Mutational analysis of a minibinder against a YlbF family regulator

The target was a YlbF family regulator from Sharpea.

Target sequence: MRKILARWSKSRLRILRHGHLKVSRLPNTKEIALKLNQALLAEEAVKAFQHYEALIKEHKELAQSEKQIKLLQQDLLQAKVHDDDNYESLNKQYHEAYEAFTNHPLVVNYLQLKEEVNDLLLEVEAIINNGLAIDIDL

Starting binder sequence: MSKLERALKSLIKIYLEVNGFDESMIEEVESMDLEELIERAQVIFETGDPELKKDFLSQLAKII

Here is the predicted structure of the unmutated complex.
């Protein structure tokens, strides 16, 4: 506990304590929370992820490939339910389309950055959620 | 240096700025190592308004 306070000046920490004890403050916590989340979104990894997401959505061939994969997935599900003779052919087409899409350089970068962003945000969530009661020396 | 270090530095600095701490205190954040950044972030959310912690985590969960 005292290690937490050692790197901050006593006067700065006293100002924070006095603010809570002297004056009733009603900061808009939703506005503050939004600004804090915006600080995380401004992180270079998140910016890079958003850039590749936009590139994929604007890429005509990738957008068409993604749409086709969804249609093949629907057809594959229908063929399975109805014991259609086309199931094996549709399954092969689906996996070929899926591999081509996920092996595209833009999609590889997008998927890697998505994982990095999710890992970062989960780490931040865990740090904040696992905070303990702090014994502050008054 | 690490992505987590940069994220925690940004989060702590914005908190201090929004709550009106002076620039010298904000600049001290740049010299903190990861262990201290983690402790400072936890102190902020544990000693502040409990509704802020709830609102921050709720908004963060929507992004994940």
């Amino acid at each position: 506990m005292r290690k937490i306070l050692a790197r901050w000046s006593k006067s700065r920490l006293r100002i924070l304590r006095h603010g809570h004890l002297k004056v009733s403050r009603l900061p808009n916590t939703k506005e503050i929370a939004l600004k804090l989340n915006q600080a995380l979104l401004a992180e270079e990894a998140v910016k890079a992820f958003q850039h590749y997401e936009a590139l994929i959505k604007e890429h005509k061939e990738l957008a068409q490939s993604e749409k086709q994969i969804k249609l093949l997935q629907q057809d594959l599900l229908q063929a399975k339910v109805h014991d259609d003779d086309n199931y094996e052919s549709l399954n092969k087409q689906y996996h070929e389309a899926y591999e081509a899409f996920t092996n595209h350089p833009l999609v590889v970068n997008y998927l890697q950055l998505k994982e990095e962003v999710n890992d970062l945000l989960l780490e931040v969530e865990a740090i904040i959620n696992n905070g303990l009661a702090i014994d502050i020396d008054l | 240096m690490s992505k987590l270090e940069r994220a925690l530095k940004s989060l702590i600095k914005i908190y201090l700025e929004v709550n009106g701490f002076d620039e010298s205190m904000i600049e001290e954040v740049e010299s903190m190592d990861l262990e201290e950044l983690i402790e400072r972030a936890q102190v902020i959310f544990e000693t502040g308004d409990p509704e802020l912690k709830k609102d921050f985590l709720s908004q963060l969960a929507k992004i994940i």

All structures and binding outcomes reported here came from computation rather than experiment.

The first candidate added Leu16Trp and Ile38Leu to the starting design, which served as the initial template: a far worse predicted binder. Binder Leu16, in helix 1, had rested against target Trp8, and binder Ile38, in helix 3, against target Ile127. The candidate could not be placed reliably on the target. Either reshaped side chain might have spoiled a hydrophobic fit, and neither was kept.

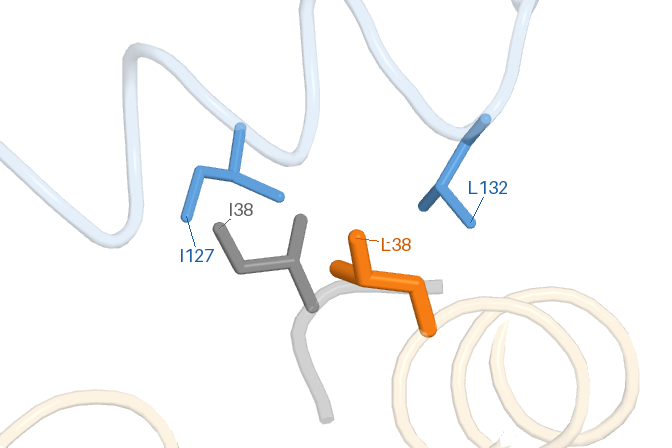
Ile38Leu is shown with the old side chain in gray, the new one in orange, and target Ile127 and Leu132 in blue. Only one of the repeated predictions is pictured each time, with dashes for its possible hydrogen bonds; the text follows the consensus of the predictions, so the two can differ.

With Lys53His, in helix 4, the binder was predicted to hold the target more loosely. Histidine retained the lysine's contact with target Ile128 and added a hydrogen bond to target Asn129, but binder Leu57 lost its own contact with Ile128. The new bond apparently did not make up for poorer packing or the loss of the lysine's charge, and the template was unchanged.

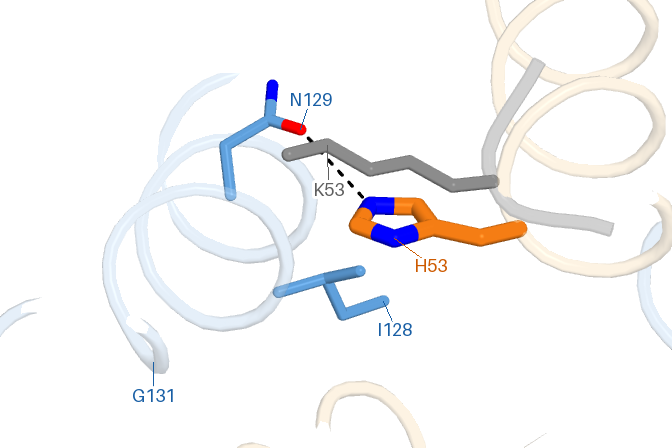
Lys53His is shown beside target Ile128, Asn129 and Gly131.

When Leu11Arg was made in helix 1, predicted binding became far worse. The leucine had lain against target Leu36, a hydrophobic residue also contacted from binder helices 3 and 4. No dependable bound arrangement emerged with arginine, probably because a charge was costly to bury in this nonpolar cluster. Leucine was retained.

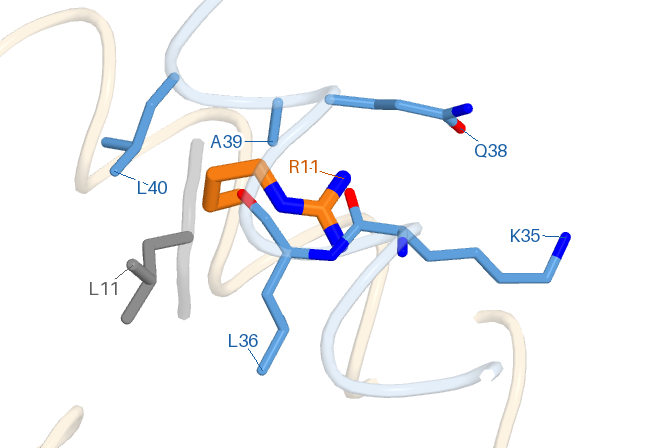
Leu11Arg is overlaid on the template's pose near target Lys35, Leu36, Ala39 and Leu40.

Introduced into the template, Ala7Lys and Glu36Tyr produced a large loss in predicted binding and were discarded. Binder Ala7, in helix 1, had sat against target Glu43 and Leu120, while binder Glu36, in helix 3, had formed a salt bridge with target Arg7. The new contacts could not be established. Crowding by the long lysine and removal of the salt bridge were both plausible causes.

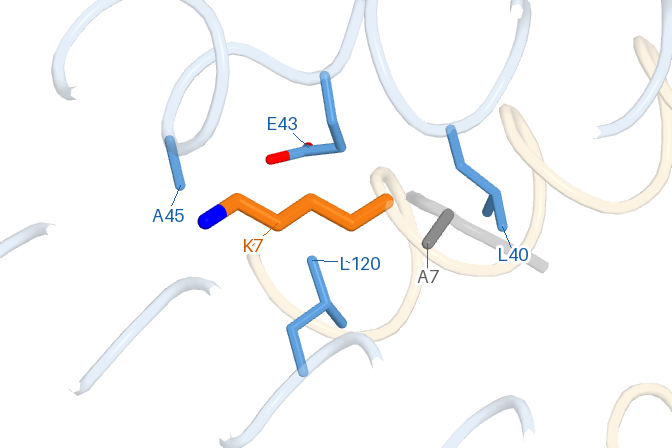
Ala7Lys is overlaid on the template's pose near target Leu40, Glu43 and Leu120.

The next candidate paired Phe21Tyr with Met32Arg: a far worse binder by prediction. Both positions lay in binder loops, where Phe21 had contacted target Leu16 and Met32 had only grazed target Trp8. The modelled complex was too uncertain to interpret, and this candidate alone could not show which mutation was responsible. The template stayed as it was.

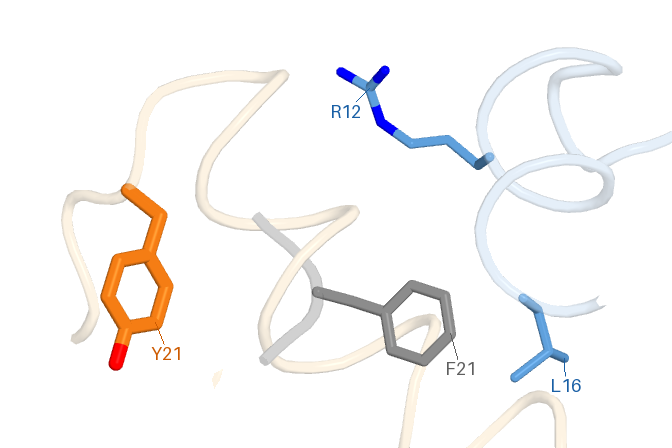
Phe21Tyr is overlaid on the template's pose near target Arg12 and Leu16.

For Lys53Asn, the prediction was much looser binding, and the mutation was dropped. The binder's lysine had leaned on target Ile128, whereas the asparagine variant had no well-defined position on the target. Together with the histidine result, this suggested that the site benefited from lysine's long aliphatic stem, its positive charge, or both.

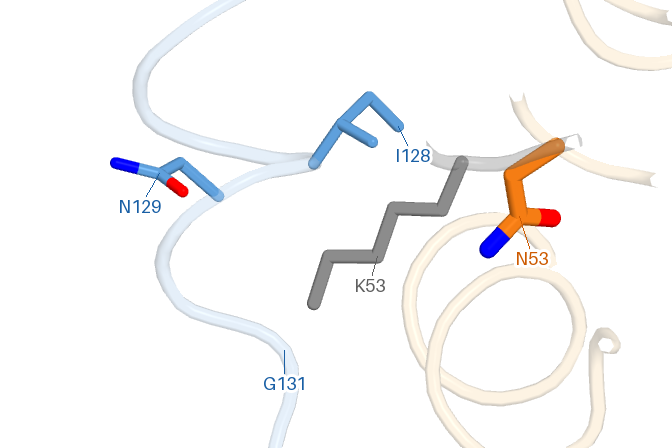
Lys53Asn is overlaid on the template's pose near target Ile128, Asn129 and Gly131.

When Lys3Arg and Phe45Ile were made together, the binder was expected to bind far worse. Binder Lys3, in helix 1, had made only marginal contact with target Glu43, Ala45, Glu116 and Leu120. Binder Phe45, in helix 3, had bridged target Leu36 and Ile128, a span that the shorter isoleucine might not cover. That seemed the likelier cause, but the mutations were not separated and no reliable complex was obtained. Both were rejected.

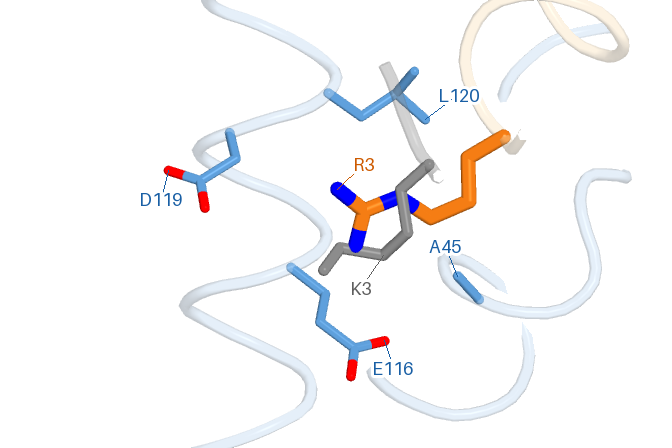
Lys3Arg is shown beside target Ala45, Glu116, Asp119 and Leu120.

Placed in the template, Ile38Trp caused a large drop in computed binding and was not retained. The binder's isoleucine had met target Ile127, and with tryptophan the binding mode became uncertain. Because both side chains are hydrophobic, the size and shape of the indole ring were the probable difficulty.

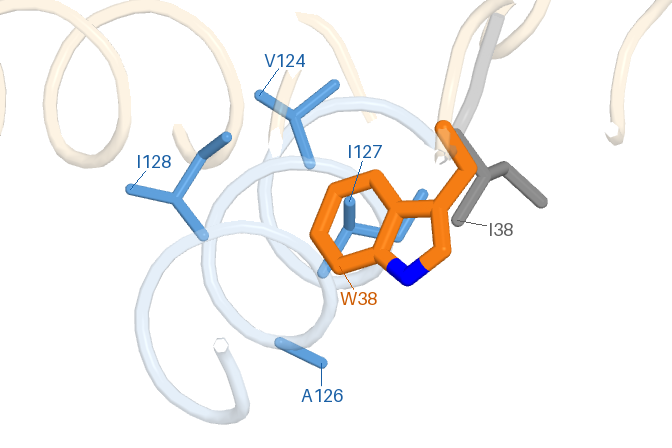
Ile38Trp is overlaid on the template's pose near target Val124, Ile127 and Ile128.

Phe21Tyr was then tested alone: a better predicted binder. Where phenylalanine had contacted only target Leu16, tyrosine lay against target Leu13, Leu16 and Arg17 and formed a hydrogen bond to the Leu13 backbone. Elsewhere, binder Ile12 gained contact with target Trp8, binder Met25 reached target Leu16, and binder Glu28 formed a hydrogen bond to target Trp8. The hydroxyl may have helped seat the loop by adding a polar anchor while preserving the aromatic ring. This candidate became the template, and it implicated Met32Arg in the earlier loss with the paired mutations.

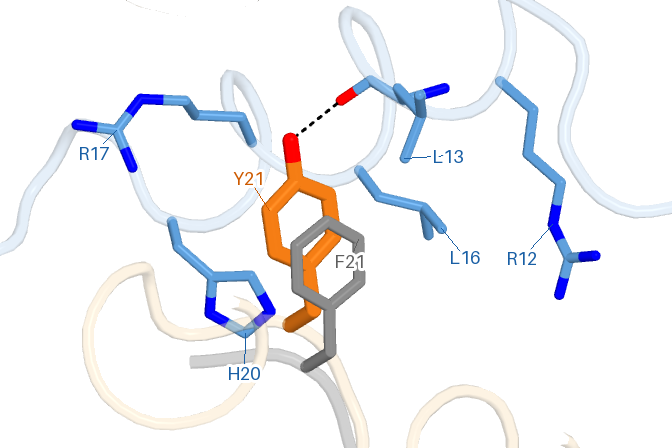
Phe21Tyr is shown beside target Arg12, Leu13, Leu16, Arg17 and His20.

With Ile14Arg and Ile38Leu, the binder was modelled as binding far more loosely than the new template, and its placement was unresolved. Binder Ile14, in helix 1, had fitted against target Lys35, Leu36 and Ala39, and binder Ile38 against target Ile127. Arginine would have brought a positive charge to a largely nonpolar patch beside a lysine. However, Ile38Leu had now appeared in two large losses and could not be cleared. Neither mutation was kept.

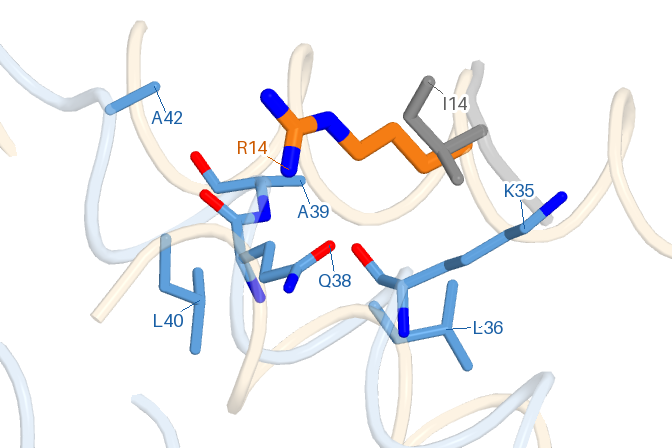
Ile14Arg is overlaid on the template's pose near target Lys35, Leu36 and Ala39.

When Ser10Tyr and Leu52Tyr were made, computed binding was far worse, and the pair was set aside. Binder Ser10, in helix 1, had just brushed target Ala39, while binder Leu52, in helix 4, had nestled among target Thr29, Ile32, Ala33 and Leu36. A bulky tyrosine at either site might have held the helices away from the target, although no trustworthy structure was available to confirm this.

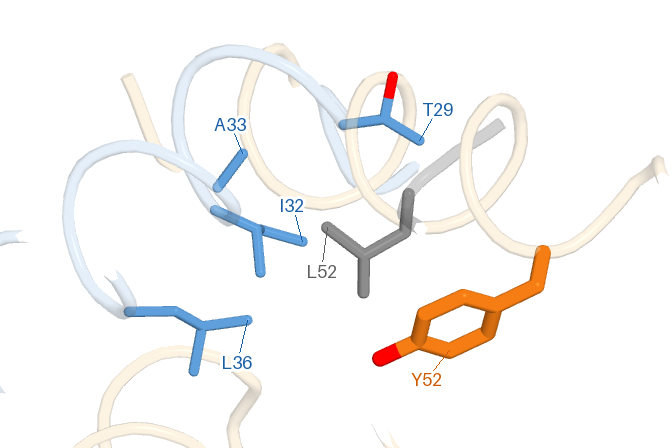
Leu52Tyr is overlaid on the template's pose near target Thr29, Ile32, Ala33 and Leu36.

Introduced into helix 3 of the template, Val43Ala produced essentially no net change in predicted binding. Valine had contacted target Leu5 and Ile134, whereas alanine scarcely reached Leu5. Binder Tyr21 exchanged its packing against target Leu13 and Leu16 for target Ile15, and binder Leu11 lost contact with target Leu36. These losses did not account for the neutral result, but the position appeared to tolerate a smaller side chain. The template kept valine.

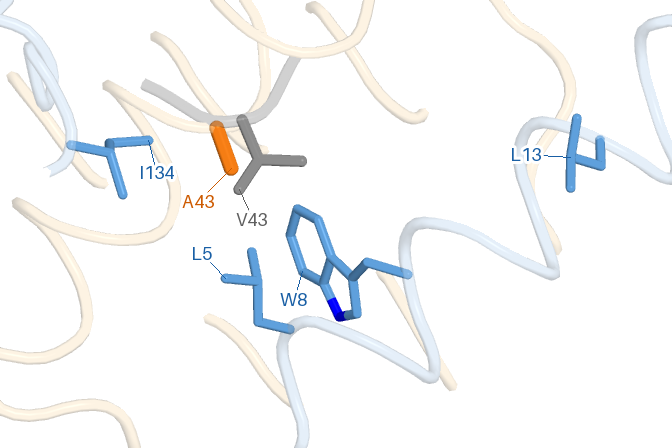
Val43Ala is shown beside target Leu5, Trp8, Leu13 and Ile134.

Another candidate combined Glu51Ile and Ile64Val: a worse predicted binder, which was not carried forward. Binder residue 51, in helix 4, still touched target Thr29, and the binder's terminal residue 64 still touched target Leu121 and Leu122. Farther away, binder Ile12 and Leu16 both lost contact with target Trp8. Binder Tyr21 stopped packing against target Leu13 and gained packing and a backbone hydrogen bond with target His20. Reduced coverage of target Trp8 may have mattered, since contacts at the mutated sites did not explain the decline.

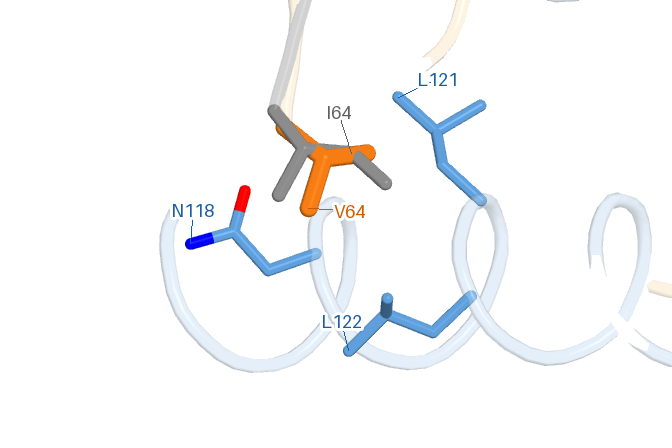
Ile64Val is shown beside target Asn118, Leu121 and Leu122.

For Glu36Trp with Ile64Leu, much looser binding was predicted, with no credible bound geometry. Tryptophan removed the charge through which binder Glu36 had paired with target Arg7. Leucine changed the branching of the side chain that had rested on target Leu121 and Leu122. The first change was chemically more drastic, but its contribution was not isolated. The template was unchanged.

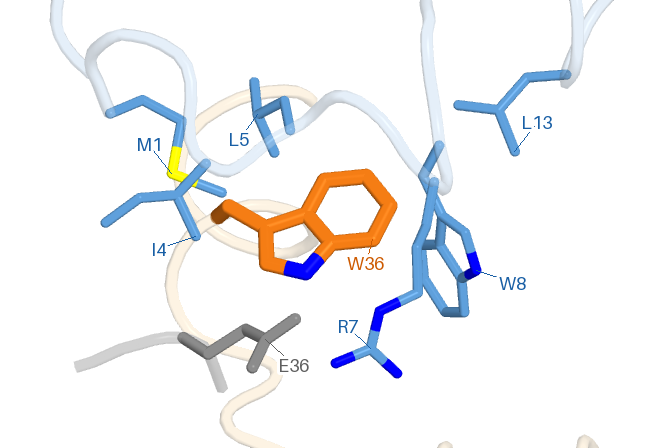
Glu36Trp is overlaid on the template's pose near target Ile4, Leu5, Arg7 and Trp8.

When Glu36Asn and Lys53Tyr were made, the binder was predicted to bind far worse, and its contacts could not be assigned. Neutral asparagine could not reproduce the salt bridge to target Arg7, and tyrosine replaced the flexible lysine beside target Ile128 with a rigid ring. Since other replacements of binder Lys53 had been harmful alone, the loss did not establish that the salt bridge was essential. Both mutations were discarded.

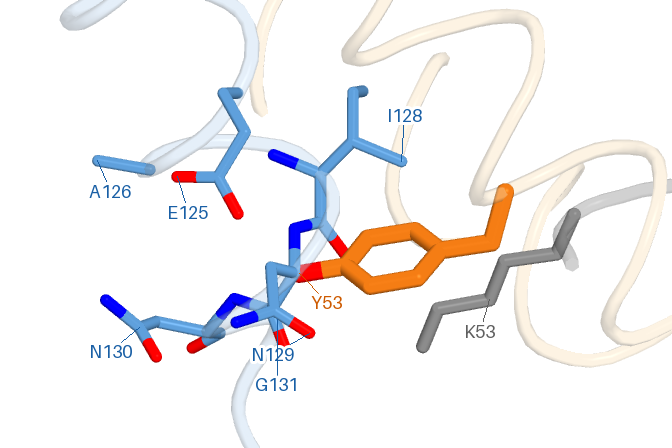
Lys53Tyr is overlaid on the template's pose near target Glu125, Ile128 and Asn129.

Added to the template, Ala7Val and Asp55Phe produced a gain in predicted binding. Binder Ala7 had contacted only target Leu120 in this template, whereas valine also reached target Leu40 and Glu43. In helix 4, phenylalanine gave up the aspartate's hydrogen bonds to target Thr29 and the target Lys30 backbone but remained against both residues. Binder Arg6, Ser10 and Val18 gained packing with target Glu43, Ala39 and Lys35, respectively. Meanwhile, binder Tyr21 and Met25 lost contact with target Leu16, and Tyr21 also left target Arg17. Valine may have filled spare room beneath helix 1, and phenylalanine may have buried more nonpolar surface, but neither could be credited alone. Both entered the template.

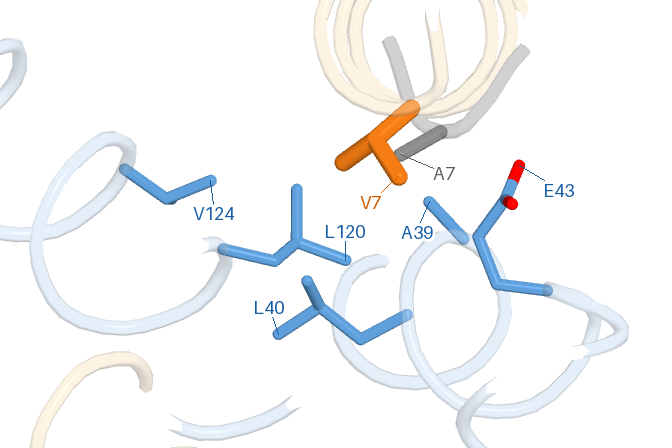
Ala7Val is shown beside target Ala39, Leu40, Glu43, Leu120 and Val124.

Asp22Ile was tested next: no appreciable change in predicted binding. This binder loop residue traded a salt bridge with target Arg12 for nonpolar contact with target Ile15. The two interactions may have been of similar value, as exposed salt bridges often contribute little net stability. The template kept aspartate.

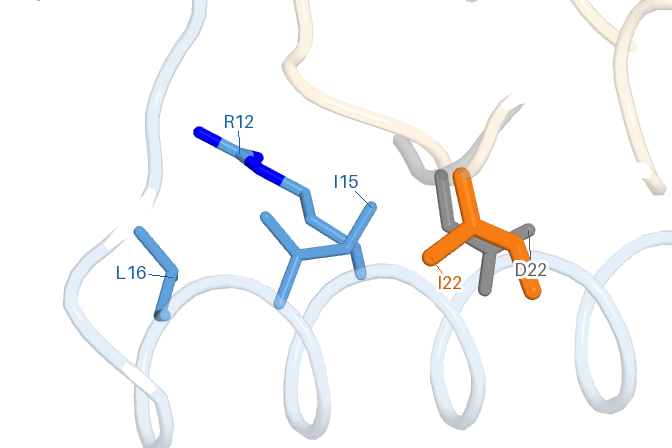
Asp22Ile is shown beside target Arg12, Ile15 and Leu16.

The best design overall carried Ala7Val, Phe21Tyr and Asp55Phe. It was predicted to bind far better than the starting design, and its interface was modelled with confidence.

Final binder sequence: MSKLERVLKSLIKIYLEVNGYDESMIEEVESMDLEELIERAQVIFETGDPELKKFFLSQLAKII

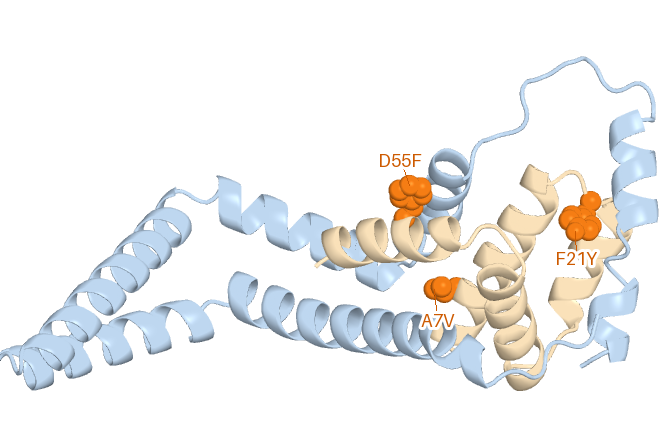
The final complex is shown with the target in pale blue, the binder in pale orange, and the side chains changed by Ala7Val, Phe21Tyr and Asp55Phe as orange spheres.

Overall, the predictions favored a closely fitted hydrophobic interface. Binder Leu11, Ile14, Tyr15, Phe45, Leu52 and Phe56 surrounded target Leu36. Binder Leu4 and Ile38 covered target Ile127, binder Leu60, Ile63 and Ile64 covered target Leu121, and binder Ile12, Leu16, Met25 and Ile44 gathered around target Trp8. Nonpolar side chains of about the existing size appeared to suit these sites, although only Leu11 and Ile38 were mutated alone.

At the other binder positions, the clearest preferences were for lysine at 53, lying along target Ile128, and tyrosine at 21. In the final model that tyrosine rested against target Trp8 and Leu13 without its earlier hydrogen bond, so its benefit could not be tied to one fixed contact. A compact valine at 7 and an aromatic phenylalanine at 55 were favored as a pair, while positions 22 and 43 tolerated the substitutions tried.

The predictions argued against placing a charge at binder position 11, a bulky ring at 38, or histidine or asparagine at 53. Arginine at 32 was also disfavored, at least alongside Tyr21. Paired mutations gave weaker grounds for avoiding long charged residues at 7 and 14, a smaller side chain at 45, a larger one at 52, and removal of the acid at 36.